Binder substitutions against a DUF4123 domain-containing protein

The target is a DUF4123 domain-containing protein from Pseudomonadota.

Target sequence: MTDAELQALTGVLWPDGDGTSRQQAYWLLDCARDPAIFGLLRAGGLEYSCLYTGNLHPRLQAAAPYLVHLAANSRTTDRLLRSGWGKSWGILTTAAPDVTLARQRLHFKKFLRVRTEDGRELAFRFYDPRVLNVYLPTCTDAEFKTLLGPVARLLAEAPGGAGLRQFDLDGQRMRTRELALAGADAAQAR

Starting minibinder sequence: MTSKEFFDELAKAQEVIAEWLKENIGDVDDSDFDTSELNESEKKSLYKELKKKGIIDAILKFYFS

Predicted starting complex, target first:
């Protein structure tokens, strides 16, 4: 991820700027994707919480999904984004400040397992941008609102990592926007 | 495709992957599998098995993109 791409992404996550922003950003990270992810979280500087409940064996703890509060001016935020963008490390959310990390954790943990109509239970890795980018287009407006819950936006890297997909509500309807981060499509992100 | 069809296809893919892992890697005690753990030969073998079992391309992208 280049400096220009990071600046563009920062503008999407915090559109009002850091001094007046009423929106907080989070990354739901899949530590199973890369051992560097859990290492970066353990290095400190950001608030994070595991979506799994209870005490975990260290191996499972290091491979679990974590909801991470991205601080706009944190070096750790910059390192995470630079290291992970385009590598399917996770999906982003944004929310009003009163929608805490804990409230989002309680919401998103409900979707980790899904039961089919024929009674099979399966893992649902919605926090994988490859999965989310295929799943969300299959949703009705009601199904999308169910996953969105208390957050304002779901965001995922576009296939190949050259851009960003943003999913939110326009009134009661699911809205999808494609945003470029840099290069030929950077002007359309505005 | 509908969300029902999405989850039906996902469940089918997870079953094929579980069987392939058992046959080719051995029993994996920690259930958080990611294809990044496979070498290139293993990735090709798993891809061929998923295609053989009729897993649709939209689901294959989760593992091989």
């Amino acid at each position: 991820m280049t400096d220009a791409e990071l600046q563009a992404l920062t503008g999407v996550l915090w559109p009002d700027g850091d001094g007046t922003s009423r929106q907080q950003a989070y990354w739901l990270l899949d530590c199973a994707r890369d051992p560097a992810i859990f290492g970066l979280l353990r290095a400190g500087g950001l608030e994070y919480s595991c979506l799994y409940t209870g005490n975990l064996h260290p191996r499972l703890q290091a491979a679990a999904p974590y909801l991470v509060h991205l601080a706009a001016n944190s070096r750790t935020t910059d390192r995470l984004l630079r290291s992970g963008w385009g590598k399917s490390w996770g999906i982003l959310t944004t929310a009003a400040p009163d929608v805490t990390l804990a409230r989002q954790r309680l919401h998103f943990k409900k979707f980790l397992r899904v039961r089919t109509e024929d009674g099979r239970e399966l893992a649902f890795r919605f926090y994988d941008p490859r999965v989310l980018n295929v799943y969300l287009p299959t949703c009705t407006d009601a199904e999308f609102k169910t996953l969105l819950g208390p957050v304002a936006r779901l965001l995922a890297e576009a296939p190949g990592g050259a851009g960003l997909r943003q999913f939110d509500l326009d009134g009661q309807r699911m809205r999808t926007r494609e945003l470029a981060l840099a290069g030929a499509d950077a002007a359309q992100a505005r | 495709m509908t969300s029902k069809e999405f989850f039906d296809e996902l469940a089918k893919a997870q079953e094929v992957i579980a069987e392939w892992l058992k046959e080719n890697i051995g029993d994996v005690d920690d259930s958080d599998f990611d294809t990044s753990e496979l070498n290139e030969s293993e990735k090709k073998s798993l891809y061929k098995e998923l295609k053989k079992k009729g897993i649709i391309d939209a689901i294959l992208k989760f593992y091989f993109s």

All structures and outcomes here come from computation, not from an assay.

1. Binder loop residue Asp32 only grazes the target's Ala32, Tyr52, Leu60, Ala63 and Arg125. Does D32I push predicted affinity up or down? Up, and this mutant becomes the current lead. Ile32 rests against the target's Leu60 and Ala63, while the backbone of binder Ser31 and Phe33 gains hydrogen bonds to target Arg125. A nonpolar side chain probably suits this hydrophobic patch better than a carboxylate.

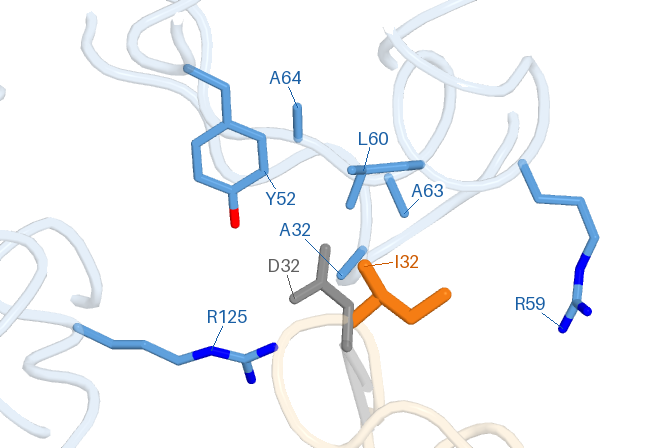
D32I, with the old side chain gray, the new one orange, and target residues including Leu60, Ala63 and Arg125 blue. In every panel, a dashed line is a polar contact in that particular model; the description keeps to bonds found in a majority of the models.

2. Phe7, in the binder's first helix, lies against the target's Val114, Phe124 and Tyr135. Would F7V count as an affinity-maturing substitution? No, it sharply erodes predicted affinity. Val7 touches target Val114 and Thr116 but neither aromatic ring, and binder Phe6 also loses target Phe124. Valine seems too short for this space.

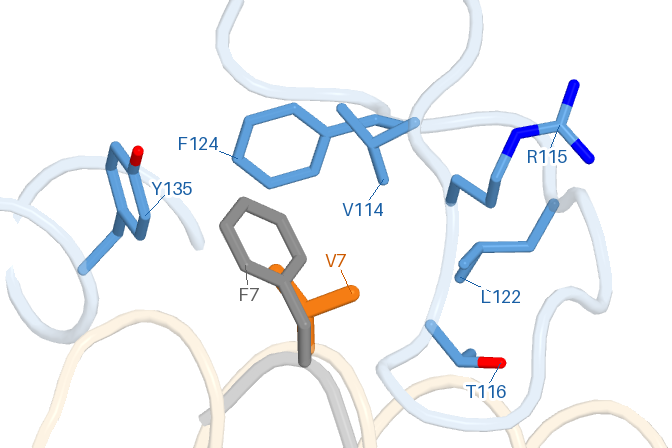
F7V beside target Val114, Thr116, Phe124 and Tyr135.

3. S3Q/F7V replaces the same Phe7 along with first-helix Ser3, which hydrogen-bonds to target Glu143 and, backbone to backbone, to target Thr138. Is predicted binding stronger or weaker? Much weaker. The binder cannot be placed reliably, so its new contacts are unknown. F7V is already damaging alone, leaving the effect of S3Q unclear.

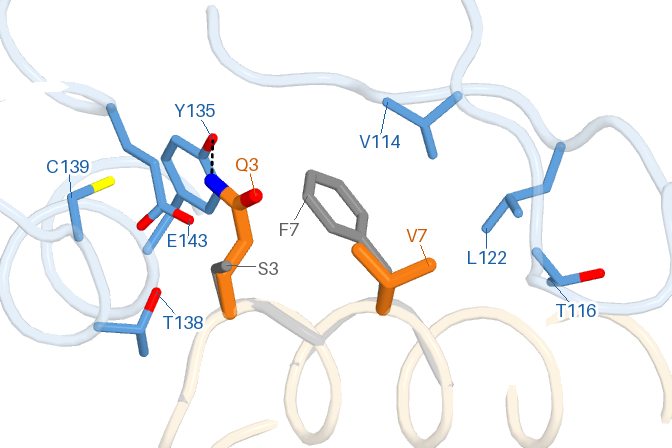
S3Q/F7V with target Val114, Tyr135, Thr138 and Glu143.

4. In the binder's first helix, Phe6 meets the target's Phe124, Val134 and Tyr135, and Glu15 forms a salt bridge with target Arg120. Could you say whether F6R/E15Q is favorable for binding? It is predicted to be highly unfavorable, and no dependable binding arrangement emerges. Putting a charge among hydrophobic residues is a plausible cause, although this mutant alone cannot separate the substitutions.

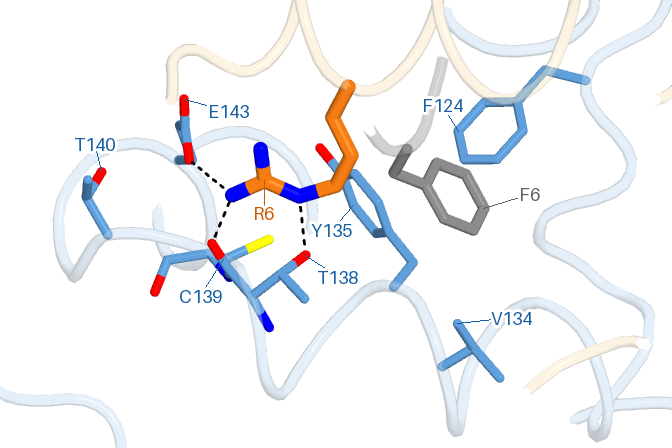
F6R near target Phe124, Val134 and Tyr135.

5. The current lead's Ile32 sits on the target's Leu60 and Ala63. Is I32E tolerated without loss of affinity? No, modelled affinity falls. Glu32 keeps target Ala63 and hydrogen-bonds to target Tyr52, but the loop loses its contact with target Leu60 and its backbone bonds to target Arg125. The new polar bond apparently cannot make up for these losses.

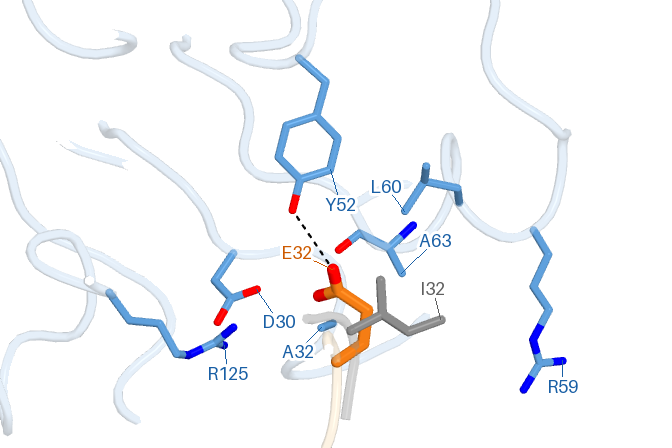
I32E among target Tyr52, Leu60, Ala63 and Arg125.

6. Thr2, just before the binder's first helix, only brushes target Thr138. Would you expect T2Y to move affinity up or down? Down, in the prediction. Tyr2 makes equally little contact, and binder Ile32 adds packing against target Arg59, so the contacts do not explain the decline.

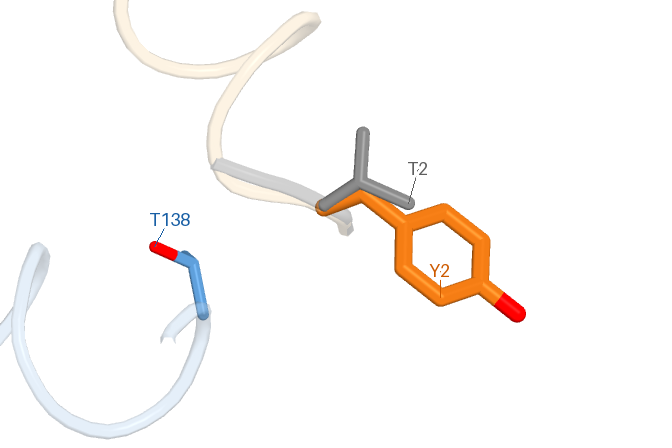
T2Y beside target Thr138.

7. Binder Phe7 contacts the target's Val114, Phe124 and Tyr135. Phe62, in the binder's third helix, lies against target Arg130, Val131 and Val134, with a backbone hydrogen bond to that arginine. Would F7L/F62I be considered affinity-maturing? Yes, predicted affinity rises, and both substitutions enter the current lead. Leu7 keeps both target rings and trades Val114 for Leu122, while Ile62 retains its predecessor's contacts. Binder Ser3 gains packing against target Tyr135, Thr138 and Cys139, though binder Phe6 loses target Phe124. Leucine seems to have the reach that valine lacks, but neither substitution can be credited alone.

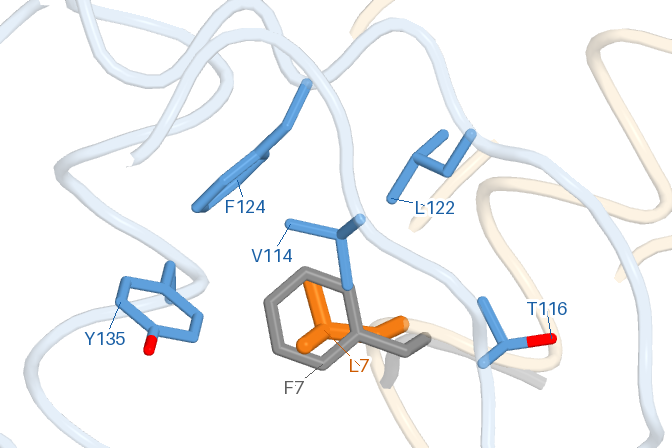
F7L with target Val114, Leu122, Phe124 and Tyr135.

8. Binder loop residue Asp34 rests against target Arg33 and forms salt bridges with both it and target Arg130. Which word fits the binding of the D34E mutant, stronger or weaker? Weaker, by a large predicted margin. The binder's position on the target becomes uncertain. Since the charge is unchanged, the likely problem is length, with aspartate fitting the two arginines better.

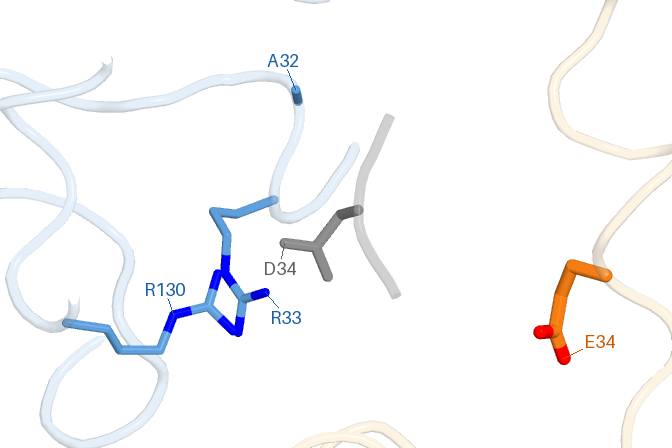
D34E laid onto the earlier design's pose, with target Ala32, Arg33 and Arg130.

9. K12E/D34E replaces that bridging Asp34 together with first-helix Lys12, which leans on target Arg120. Is the pair favorable for binding? No, it is computed to be strongly unfavorable. The binder sits differently, with Glu12 making no lasting contact and Glu34 skimming the target's Thr53 and Lys109. D34E may suffice to explain the drop, and K12E does not rescue it.

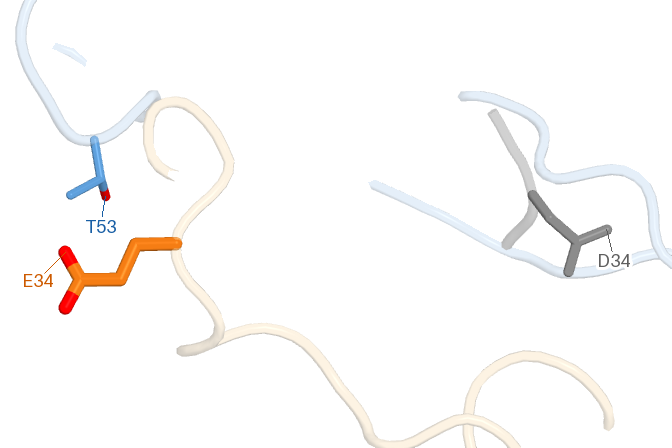
D34E near target Thr53, with the old binder laid onto the new pose.

10. Binder Ser3 now nestles against the target's Tyr135, Thr138 and Cys139, hydrogen-bonding to Glu143 and the Thr138 backbone. Is S3K tolerated with affinity intact? No, predicted affinity falls steeply. Lys3 finds no stable partner, the binder shifts, and its Phe6 and Leu7 lose some packing. Lysine could in principle pair with target Glu143, but the site probably has room only for a small residue.

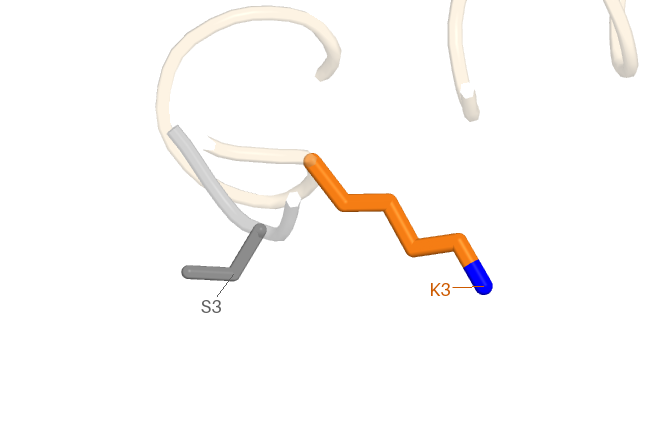
S3K, with the old binder laid onto the new pose.

11. Binder loop residue Asp30 makes only glancing contact with target Arg125. In your opinion, does D30I send affinity up or down? Up, as modelled, and the substitution joins the current lead. Ile30 is just as peripheral, but binder Glu37 gains a salt bridge with target Arg59. The benefit may be indirect, perhaps through the shape of the loop.

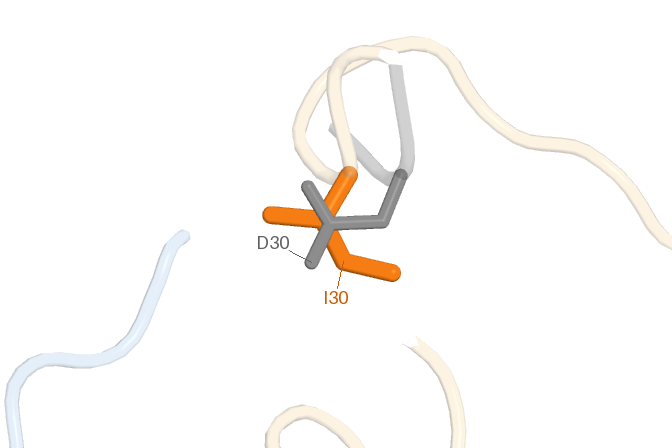
D30I in close-up.

12. Binder Glu15 lies along target Arg120 and forms a salt bridge with it. Does E15Q mature affinity? No, predicted affinity stays about flat, and the current lead keeps Glu15. Gln15 hydrogen-bonds to the same arginine, so the charge appears dispensable. This points to F6R as the likelier problem in F6R/E15Q, though the backgrounds differ.

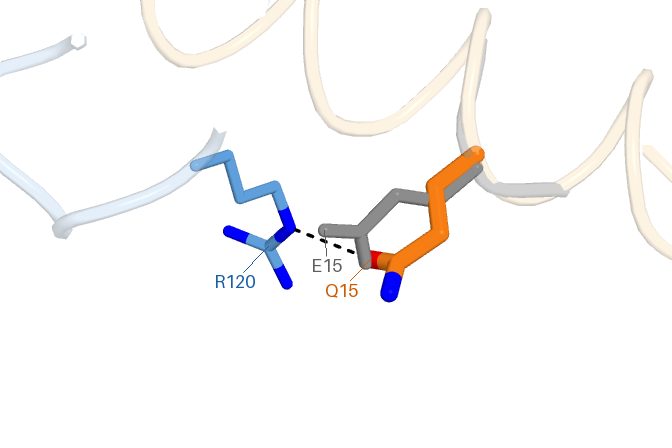
E15Q beside target Arg120.

13. Binder Ile62 covers the target's Arg130, Val131 and Val134, and its backbone bonds to the arginine. Is binding stronger or weaker with I62D? Weaker, according to the prediction. Asp62 keeps the backbone bond and most of the packing but loses target Val134. The target's valines seem to prefer a hydrophobic partner, despite the positive charge next to them.

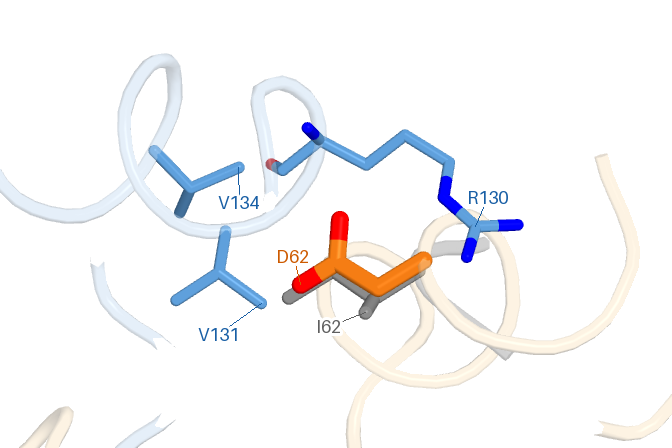
I62D with target Arg130, Val131 and Val134.

14. Binder Leu7 meets the target's Leu122, Phe124 and Tyr135, while binder Ile32 meets its Arg59, Leu60 and Ala63. Would you call L7F/I32Q favorable for binding? No, the computed effect is unfavorable. Phe7 swaps target Leu122 for Val114, and binder Ser3 loses its packing. Gln32 keeps target Leu60 and Ala63 and hydrogen-bonds to Tyr52, but leaves Arg59. The result fits a preference for a nonpolar residue at binder position 32, although either substitution could be responsible.

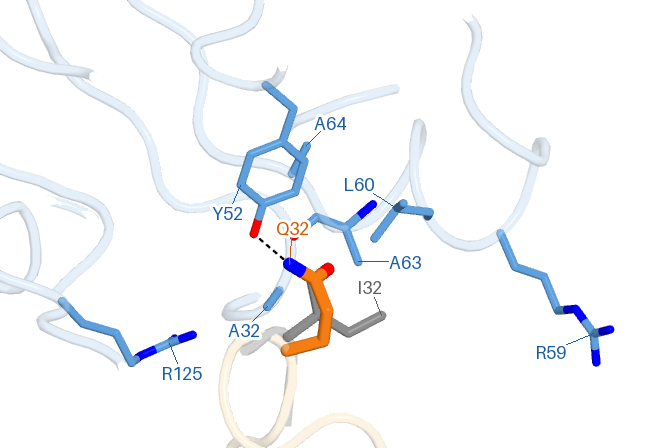
I32Q among target Tyr52, Arg59, Leu60 and Ala63.

15. The current lead's Ser3 remains tucked against target Tyr135, Thr138 and Cys139 and bonded to target Glu143. Can the binder tolerate S3Y without losing affinity? No, the predicted loss is large. Tyr3 holds no consistent contact, the binder moves, and its Leu7 parts from target Phe124 and Tyr135. As with lysine, bulk is the likely cause.

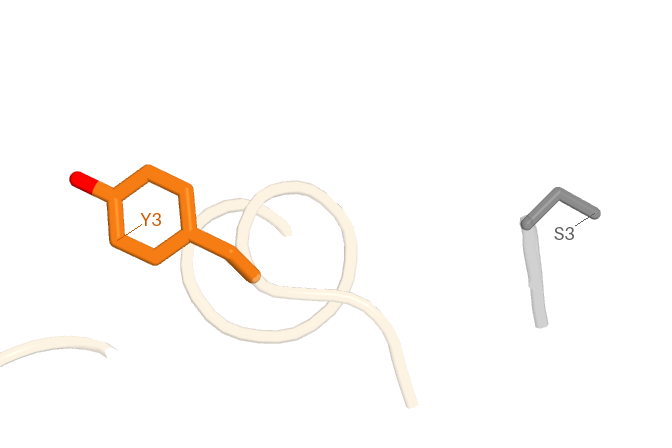
S3Y, with the old binder laid onto the new pose.

16. On the binder's first helix, Phe6 contacts target Val131, Val134 and Tyr135, while Gln14 rests on target Leu122 and Ala123 and hydrogen-bonds to the latter's backbone. Does F6V/Q14F push affinity up or down? Far down, as predicted. Val6 trades target Val131 for Thr138, and Phe14 keeps the packing but lacks the hydrogen bond. The smaller hydrophobic side chain, the missing bond or both may be responsible.

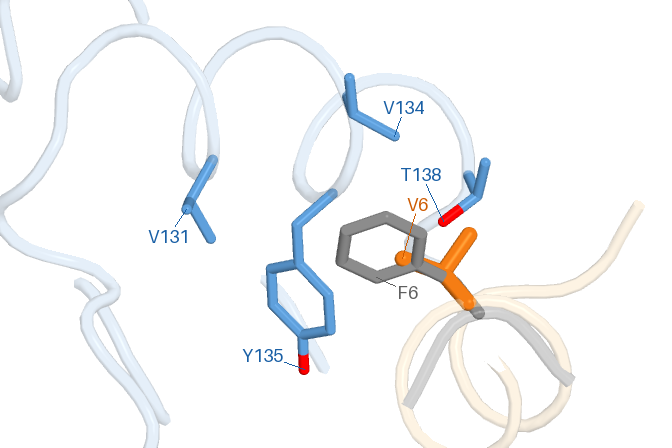
F6V with target Val131, Val134, Tyr135 and Thr138.

The best design overall carries F7L/D30I/D32I/F62I. It is predicted to bind far better than the starting design, and its interface is modelled with confidence.

Final sequence: MTSKEFLDELAKAQEVIAEWLKENIGDVDISIFDTSELNESEKKSLYKELKKKGIIDAILKIYFS

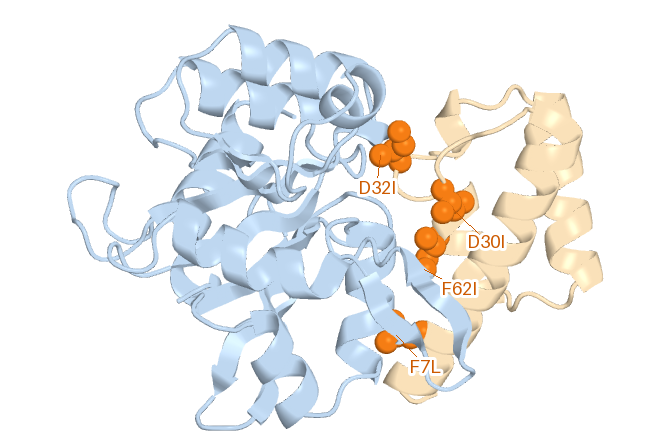
The whole final complex, with the target pale blue, the binder pale orange and the substituted side chains as orange spheres.

The predictions favor a binder whose first helix presents sizeable hydrophobic side chains, Phe6, Leu7 and Leu10, to the target's Leu122, Phe124, Val131, Val134 and Tyr135. Polar residues flank them: a small Ser3 by target Thr138 and Glu143, Gln14 at the backbone of target Ala123, and either glutamate or glutamine at position 15 facing target Arg120. In the binder's loop they favor isoleucine at 32 for target Leu60 and Ala63, aspartate at 34 for target Arg33 and Arg130, and, for less clear reasons, isoleucine at 30. Binder position 62 does best with a hydrophobic side chain against target Val131 and Val134.

In the binder, the predictions argue against bulky residues at 3, valine at 7, acidic residues at 32 or 62, tyrosine at 2, and even the conservative change to glutamate at 34. Replacing Phe6 or Gln14 also looks risky, though that evidence comes only from double mutants.